A binder for this site has to reconcile two kinds of chemistry. The target, a CoA-binding domain-containing protein from Ignavibacteriota, presents greasy phenylalanine and methionine side chains alongside flexible, positively charged lysines. Any partner must cover the former without stranding the latter away from water.

The target sequence: MKTENFFEHKNVAVLGVSSKKKKFGNYIYEKLLDSGYNAFAVNPNADVNNEINFYKSIEELNNISSVVFVTKPNVTNQILTSKLPENIKYIWIQQGAGDDETKSILSSLNIDFVYDKCVMMYLEPVKGIHKFHRTISKIFGSYKN

The starting design, an 87-residue minibinder with two helices joined by a loop: NELLFAMLAQIGIMEEELMKALARLMKAEYENEEAEESTEEEEEAMDEYKRVYAAYMSLRRIFQIEAEAYLAEQAAEEGGGGEEEEN

Modelled complex:
């Protein structure tokens, strides 16, 4: 799926947010909120946290169709091979959150996904990286000698 | 355009450094996963990622501004009163 299409959906679950530390998943979560998204932190092992409301699983998020995985590849694969709620339609695998097994699983799920790309590259603004590449092509692809 | 080419080359280098900074951060998080709170190693790796990210994004934005100005100048020189197209 195209990266810009993923960001058309304002409600996004984020797997890999910590209740105790400021991990990269926490940084993605905060950036999504700052960018005008409704981000929902999902962590089955989260403690009570005054700054973040944690959900135990994506099954608790009935109206969410989009999920970002910021988890270790083995955890990512475990969740993907479990029973995903029917409302989940769009998956983003953060850079480093997947492996070759992850690619096989995603191909078998018949679901729209972005694989092994960093969310941070695409949020400021969502279409900015595509405009950047198009501009490069206009300048350097038009040279004739 | 030598300036735009040099900026693009630098953006490519910074993108590689950003990928390396992220990889180092992920390694630091894994190696320190048993700690109850963020360690100095984890905080340093996060700060490094943030610094590289800010620099990369700033240069990408500057390139976009300069490149668009260059394209507009080229269109004016070629067209001499022609119409510009928008996407």
């Amino acid at each position: 799926m195209k990266t810009e299409n993923f960001f058309e959906h304002k409600n996004v679950a984020v797997l890999g947010v910590s209740s105790k530390k400021k991990k990269f998943g926490n940084y993605i979560y905060e950036k999504l909120l700052d960018s005008g998204y409704n981000a929902f932190a999902v962590n089955p092992n989260a403690d009570v946290n005054n700054e973040i409301n944690f959900y135990k699983s994506i099954e608790e998020l009935n109206n969410i169709s989009s999920v970002v995985f910021v988890t270790k590849p083995n955890v990512t694969n475990q969740i993907l091979t479990s029973k995903l709620p029917e409302n989940i339609k769009y998956i983003w695998i953060q850079q480093g959150a997947g492996d070759d097994e992850t690619k096989s699983i995603l191909s078998s799920l018949n679901i729209d996904f972005v694989y092994d790309k960093c969310v941070m590259m695409y949020l400021e603004p969502v279409k900015g990286i595509h405009k950047f590449h198009r501009t490069i092509s206009k300048i350097f692809g038009s040279y004739k000698n | 355009n030598e300036l735009l080419f040099a900026m693009l080359a630098q953006i490519g280098i910074m993108e590689e450094e950003l990928m390396k900074a992220l990889a180092r951060l992920m390694k630091a998080e894994y190696e320190n996963e048993e700690a109850e709170e963020s360690t100095e190693e984890e905080e340093e790796a996060m700060d490094e990622y943030k610094r590289v990210y800010a620099a990369y994004m700033s240069l990408r934005r500057i390139f976009q501004i300069e490149a668009e100005a260059y394209l507009a100048e080229q269109a004016a020189e070629e067209g001499g009163g022609g119409e510009e197209e928008e996407n």

All structures and outcomes here are computed predictions, and real binding may differ. Each variant is made from the incumbent, the best design so far, and compared with it. Mutations are always in the binder.

## E36A/Y53K/E68D

In the binder's loop, Glu36 forms a salt bridge with target Lys20. On helix 2, Tyr53 packs against target Met120 and hydrogen-bonds to its backbone, while Glu68 pairs with target Lys131. Does E36A/Y53K/E68D make the binder stickier?

Result: No, it is predicted to be far less sticky.

Asp68 keeps its salt bridge, but Ala36 only grazes Lys20. Lys53 retains the hydrogen bond and loses the packing. Either loss could matter, and this variant cannot separate them.

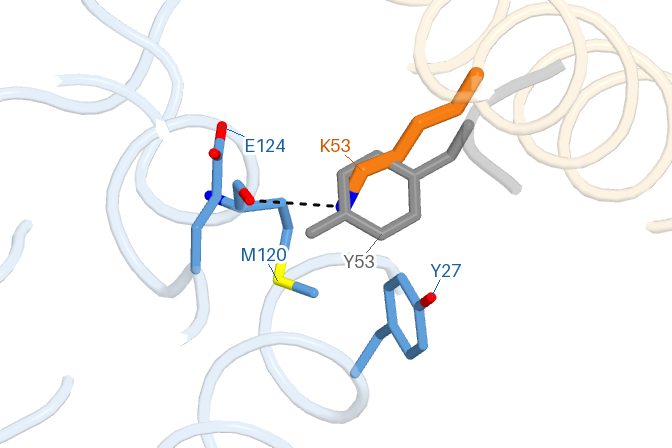
Y53K near target Tyr27, Met120 and Glu124, with the old side chain gray, the new one orange and target residues blue. Here and below, any dashes link polar atoms that lie close in one sampled model; the discussion ignores those that don't recur across predictions.

## E36P/Y53E/Y56W

Binder Glu36 and Tyr53 change again, along with Tyr56, which lies against target Met121 from helix 2. What's the likely effect of E36P/Y53E/Y56W?

Result: Likely a gain in binding. This becomes the incumbent.

Pro36 gives up the Lys20 salt bridge, so that pairing looks dispensable. Trp56 offers Met121 a broader ring. Glu53 touches target Met120 and Tyr27, hydrogen-bonds to Tyr27 and pairs with target Lys127. That positive neighbor may explain why glutamate appears more welcome than lysine, though the three mutations share the credit.

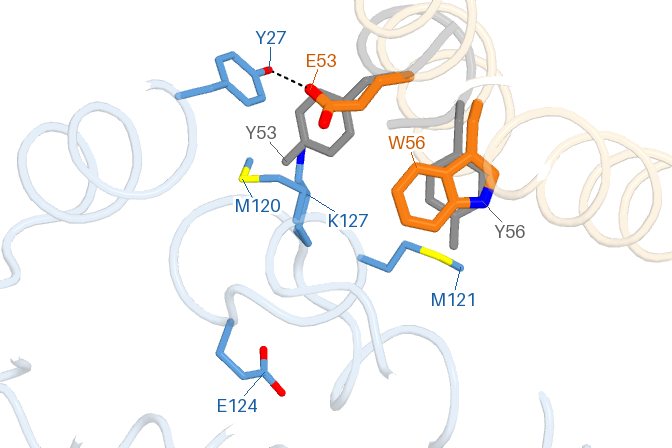
Y53E and Y56W with target Tyr27, Met120, Met121 and Lys127.

## E29R/K50R/F63L

On helix 1, Glu29 rests against target Lys23 and hydrogen-bonds to the backbone of target Phe24. On helix 2, Lys50 touches target Tyr27, and Phe63 meets target Phe132, Ile136 and Phe140. Should E29R/K50R/F63L be considered a downgrade?

Result: Yes, a severe predicted downgrade.

The binder has no reliable placement, so its contacts cannot be read. A positive charge beside Lys23 and a smaller side chain on the hydrophobic patch are both plausible causes.

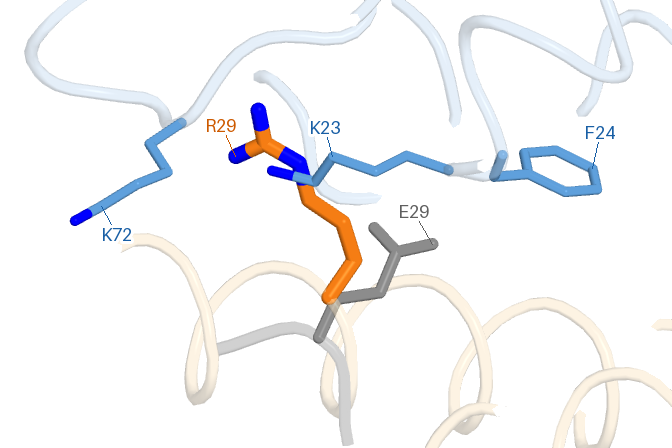
E29R with target Lys23, Phe24 and Lys72, the variant overlaid on the incumbent's pose.

## N1M

Asn1, at the binder's tip, makes no lasting contact with the target. Is it true that N1M binds more poorly than the incumbent?

Result: No, predicted binding is comparable, and the incumbent stays.

Met1 reaches target Ile139 and Phe140, but binder Leu4 leaves Phe140. One greasy contact seems to substitute for another.

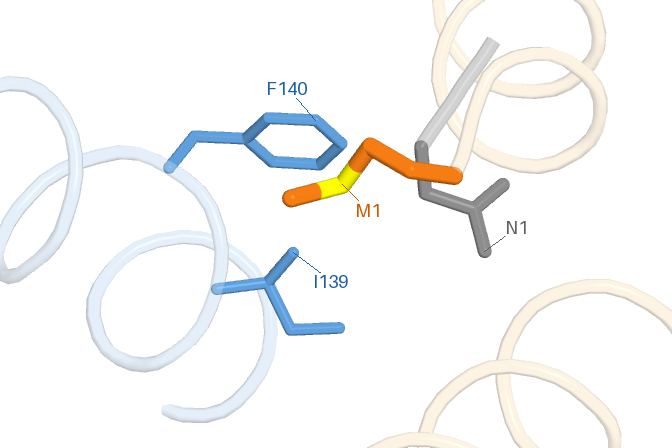
N1M beside target Ile139 and Phe140.

## L4I/E15S/L71K

On helix 1, Leu4 touches target Phe140 and Glu15 touches target Met121. Late in helix 2, Leu71 lies against target Lys138 and Ile139. Does L4I/E15S/L71K make the binder stickier?

Result: No, it is expected to be much less sticky.

The binder adopts a different pose. Ile4 and Lys71 find no consistent partners, and Ser15 only brushes target Phe132. Putting a charge beside Lys138 and greasy Ile139 is a reasonable suspect, but no mutation is isolated.

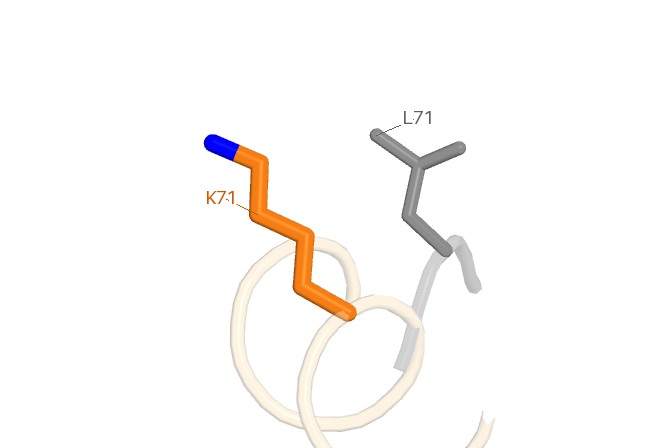
L71K, with the incumbent overlaid on the new pose and no target residue near enough to draw.

## L25E

Leu25, on helix 1, sits against the ring of target Phe24. What's the likely effect of L25E?

Result: Likely no real change in binding.

Glu25 still touches Phe24, presumably through its carbon stem. Elsewhere, binder Met26 leaves that ring and binder Arg60 pairs with target Glu124. Position 25 may be exposed enough to keep a charged tip in water.

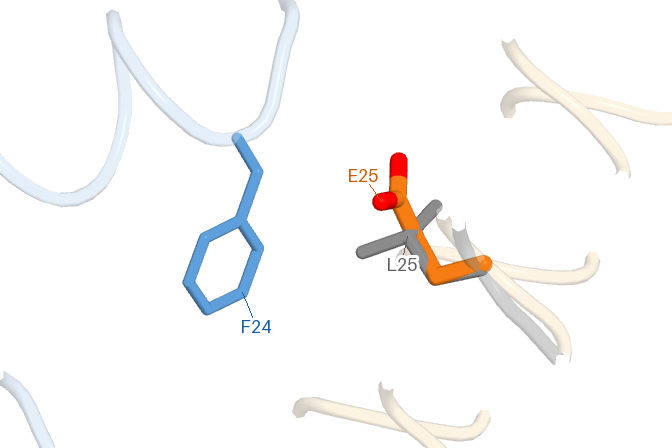
L25E beside target Phe24.

## L18F/L25V/E53Q

Binder Leu18, on helix 1, contacts target Met121, and Leu25 contacts target Phe24. Glu53 engages target Tyr27, Met120 and Lys127. Is L18F/L25V/E53Q a step down from the incumbent?

Result: Yes, a large step down in the prediction.

Phe18 reaches both methionines and Val25 keeps Phe24. Gln53 holds the Tyr27 hydrogen bond but loses its packing and salt bridge. The missing charge may be costly, though crowding by Phe18 or valine's weak helix preference could also contribute.

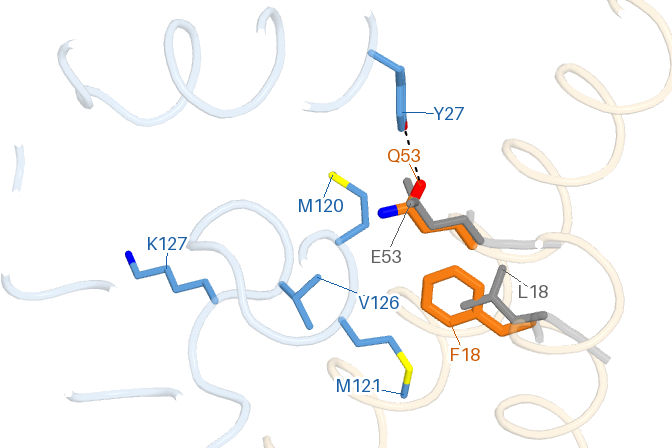
E53Q and L18F among target Tyr27, Met120, Met121 and Lys127.

## L22T

Leu22, in the middle of helix 1, fits against target Phe24, Gln95 and Cys118. Would L22T bind more poorly than the incumbent?

Result: No, it is predicted to bind more strongly, and it becomes the incumbent.

Thr22 keeps Gln95 and Cys118 while letting go of Phe24. Further along, binder Glu29 now packs against Phe24, and binder Tyr30 gains packing and a hydrogen bond at target Thr71. The smaller residue may let the helix seat better, paying off through its neighbors.

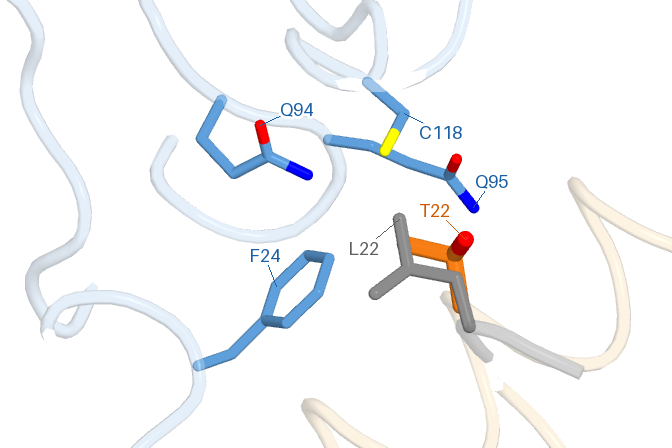
L22T with target Phe24, Gln94, Gln95 and Cys118.

## I11L/Y30R/E37G

On helix 1, Ile11 touches target Phe132. Tyr30 spreads across target Thr71, Lys72, Pro73 and Gly96, hydrogen-bonding to the Thr71 and Gly96 backbones. Loop residue Glu37 grazes target Lys21. Does I11L/Y30R/E37G make the binder stickier?

Result: No, it is modelled as about equally sticky.

Leu11 keeps Phe132, as suits a conservative swap, and Gly37 has little contact to lose. Arg30 retains only the Lys72 packing and Gly96 hydrogen bond, at no evident net cost.

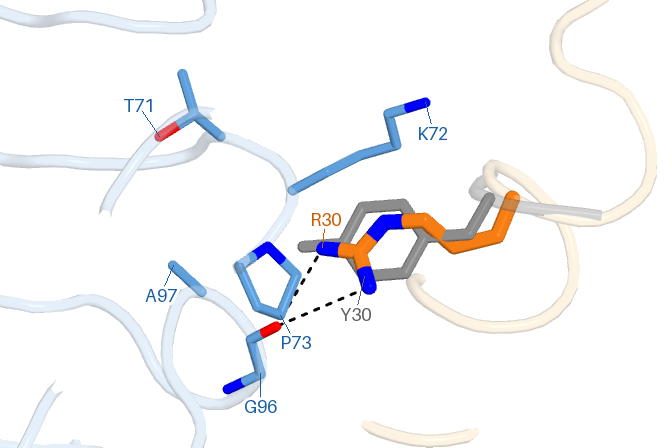
Y30R beside target Thr71, Lys72, Pro73 and Gly96.

## M46V/R60Y/Q64Y

Along helix 2, Met46 touches target Phe24 and Arg60 touches target Phe132. Gln64 lies against target Lys131 and Thr135, hydrogen-bonding to the latter. What's the likely effect of M46V/R60Y/Q64Y?

Result: Likely a large loss in binding.

Val46 loses Phe24, Tyr60 only skims target Ile129 and His133, and Tyr64 trades its old partners for Phe132. Long, flexible side chains may reach this surface better than stubby or rigid ones, though the blame cannot be divided.

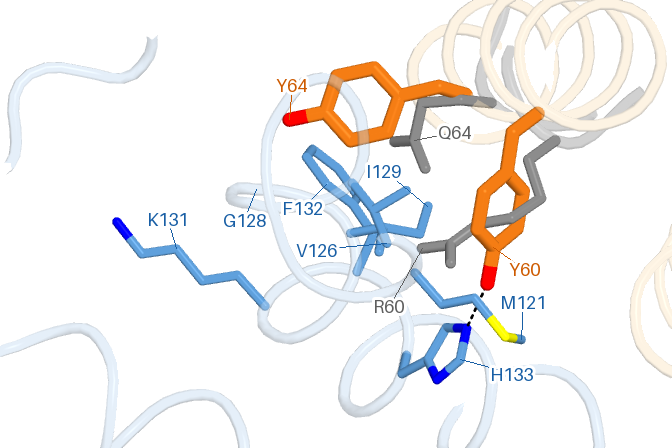
Q64Y and R60Y near target Ile129, Lys131, Phe132 and His133.

## T22V/Y30H/S38M

Binder Thr22 contacts target Gln95 and Cys118, and Tyr30 covers target Thr71 to Pro73 and Gly96. Loop residue Ser38 grazes target Lys21 and Lys22. Does T22V/Y30H/S38M count as a downgrade?

Result: No, the prediction is essentially a lateral move.

Val22 keeps threonine's partners and adds target Phe24, hinting that compact shape matters more than the hydroxyl. His30 touches only Lys72, while Met38 settles against both loop lysines. Gains and losses could be cancelling.

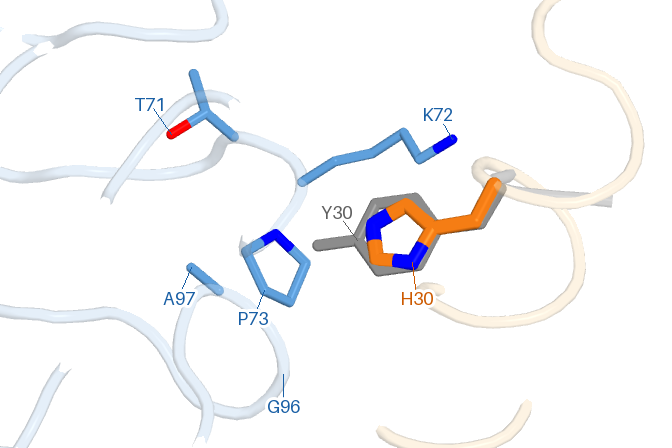
Y30H with target Thr71, Lys72, Pro73 and Gly96.

## E68D

Binder Glu68 forms a salt bridge with target Lys131. Does E68D alone bind more poorly than the incumbent?

Result: No, computed binding is comparable.

Asp68 keeps the bridge, probably because lysine can flex toward the shorter acid. This suggests that the loss with E36A/Y53K/E68D came from the other mutations.

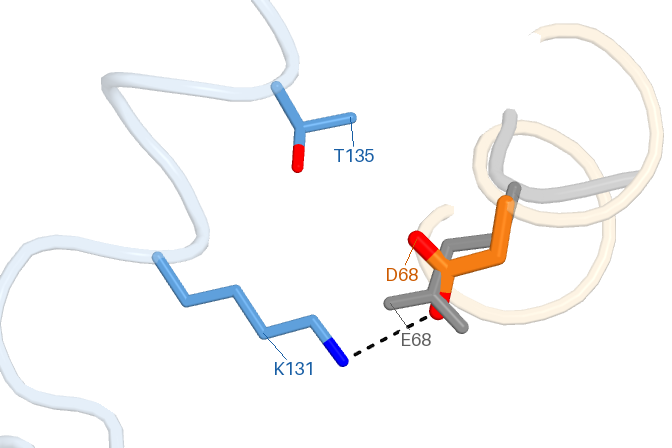
E68D near target Lys131 and Thr135.

## Y49V

Tyr49, on helix 2, spans target Phe24, Tyr27 and Met120. Does Y49V make the binder stickier?

Result: No, it is predicted to be less sticky.

Val49 scarcely reaches Phe24 and Met120 and loses Tyr27. Contacts around binder Thr22 also rearrange. Valine is hydrophobic, but apparently too small to bridge these side chains as the ring does.

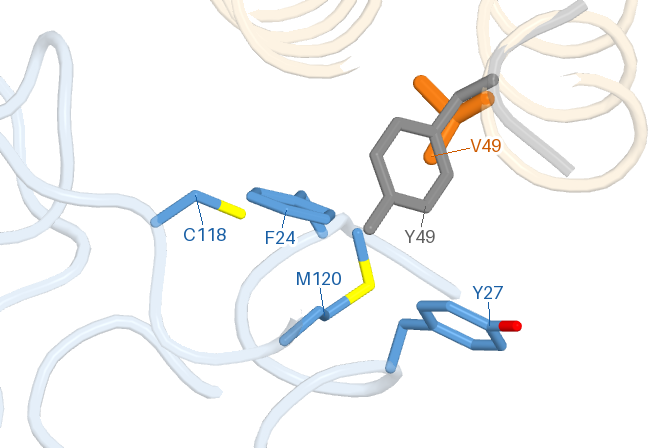
Y49V among target Phe24, Tyr27, Cys118 and Met120.

## Y30R

Binder Tyr30 packs across target Thr71, Lys72, Pro73 and Gly96, with hydrogen bonds to the target backbone. What's the likely effect of Y30R by itself?

Result: Likely no real change in binding.

Arg30 keeps just the hydrogen bond to Gly96. The contacts do not explain why so much packing is expendable, but the result agrees with both earlier variants at this position.

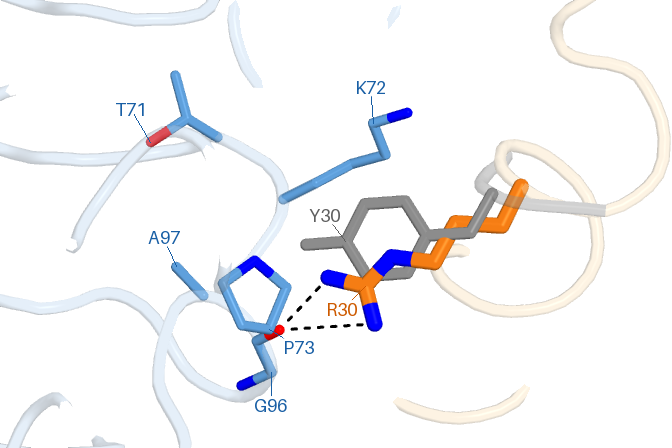
Y30R near target Thr71, Lys72, Pro73 and Gly96.

## A23F/E29F/E37R

Binder Ala23, on helix 1, grazes target Gln95, and Glu37 grazes target Lys21. Glu29 packs against target Lys23 and Phe24 and hydrogen-bonds to the Phe24 backbone. Is A23F/E29F/E37R a downgrade?

Result: Yes, a predicted downgrade.

Binder Phe23 and Arg37 remain on the fringe. Phe29 preserves the packing but cannot make the hydrogen bond. That is the clearest loss, although Arg37 also brings positive charge toward a lysine-rich loop.

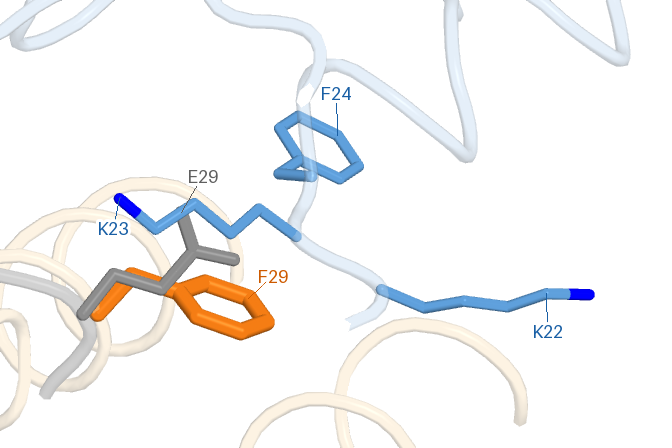
E29F beside target Lys22, Lys23 and Phe24.

## E15G

Binder Glu15 leans on target Met121 from helix 1. Is it true that E15G binds more poorly than the incumbent?

Result: No, binding is expected to be comparable.

Gly15 leaves only a glancing contact. Binder Leu18, Met19 and Trp56 also meet Met121 in the incumbent, which may make the glutamate redundant.

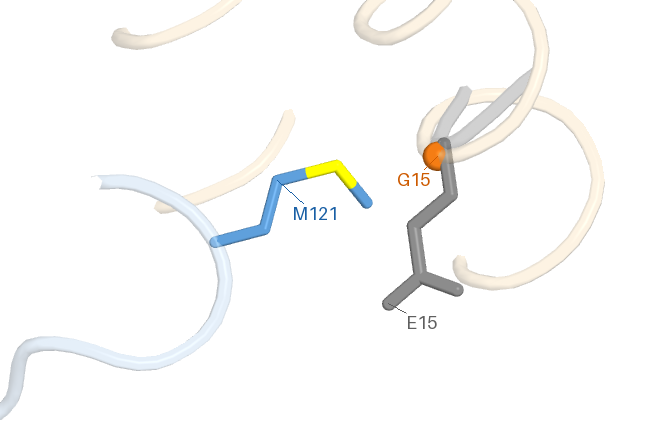
E15G next to target Met121.

## E29K

Binder Glu29 lies against target Lys23 and Phe24, accepting a hydrogen bond from the Phe24 backbone. Does E29K make the binder stickier?

Result: No, it is modelled as less sticky.

Lys29 loses those contacts and bonds to the backbone of target Lys22 instead. Binder Met46 also slips off Phe24. Arginine, phenylalanine and lysine here all appear in poorer variants, and none can accept that hydrogen bond. An acid probably suits both the backbone and the surrounding lysines.

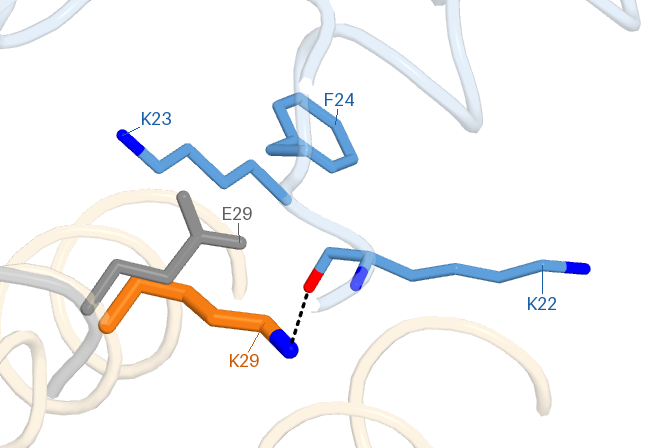
E29K with target Lys22, Lys23 and Phe24.

## E42F

Early in helix 2, Glu42 forms a salt bridge with target Lys21. What's the likely effect of E42F?

Result: Likely no real change in binding.

Phe42 lies against target Lys22 and Lys23 instead. Packing on their carbon stems may compensate for the bridge, or an exposed ion pair may simply be worth little.

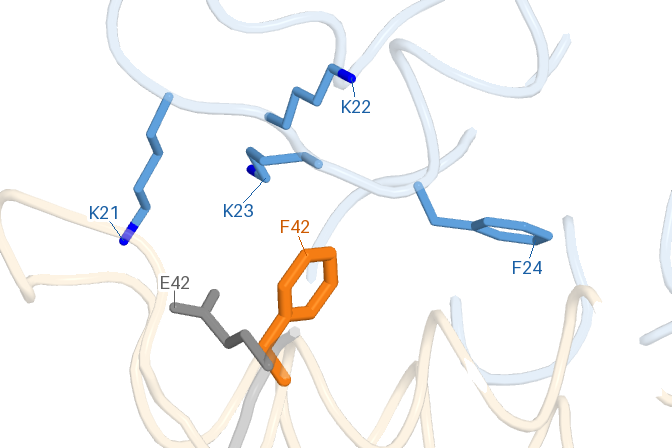
E42F near target Lys21, Lys22, Lys23 and Phe24.

## I11K/L25K/E42L

Binder Ile11 touches target Phe132, Leu25 touches target Phe24, and Glu42 pairs with target Lys21. Should I11K/L25K/E42L be considered a downgrade?

Result: Yes, a steep predicted downgrade.

The pose shifts. Lys25 still meets Phe24, but Lys11 and Leu42 have no stable partners, and binder Phe5 and Leu8 lose target Phe140 and Ile136, respectively. Lys11 may unsettle this greasy patch, and all three mutations make the binder more positive against a lysine-rich face.

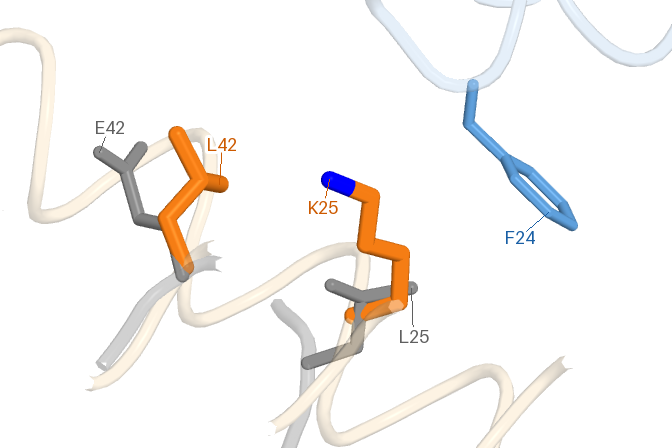
L25K and E42L with target Phe24, the incumbent overlaid on the new pose.

## What the target wants

The best design carries E36P/Y53E/Y56W plus L22T. It is predicted to bind better than the start, with a confidently modelled interface.

Its sequence: NELLFAMLAQIGIMEEELMKATARLMKAEYENEEAPESTEEEEEAMDEYKRVEAAWMSLRRIFQIEAEAYLAEQAAEEGGGGEEEEN

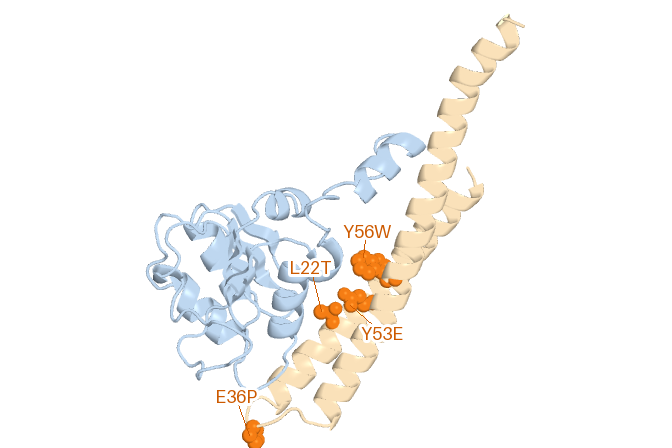
The final complex, with the target pale blue, the binder pale orange and side chains that differ from the start as orange spheres.

Around target Phe24, the predictions favor three binder features supported by single mutations: a compact residue such as threonine at 22, an acidic hydrogen-bond acceptor at 29, and a large ring at 49.

They also favor Glu53 by target Tyr27 and Trp56 over target Met120 and Met121, though these arrive together with Pro36. The target's Phe132, Ile136, Ile139 and Phe140 appear to want hydrophobic cover, supplied by binder positions 5, 8, 11, 63, 70 and 71. Binder Met46, Arg60 and Gln64 seem worth keeping, and either acid serves at 68. The case for most of these rests on contacts and combined mutations.

Binder positions 1, 15, 25, 30 and 42 each tolerate a substantial change, without predicted gain. The modelling argues against shrinking 49, putting a positive charge at 29 and, less certainly, replacing hydrophobic 11 or 71 with lysine.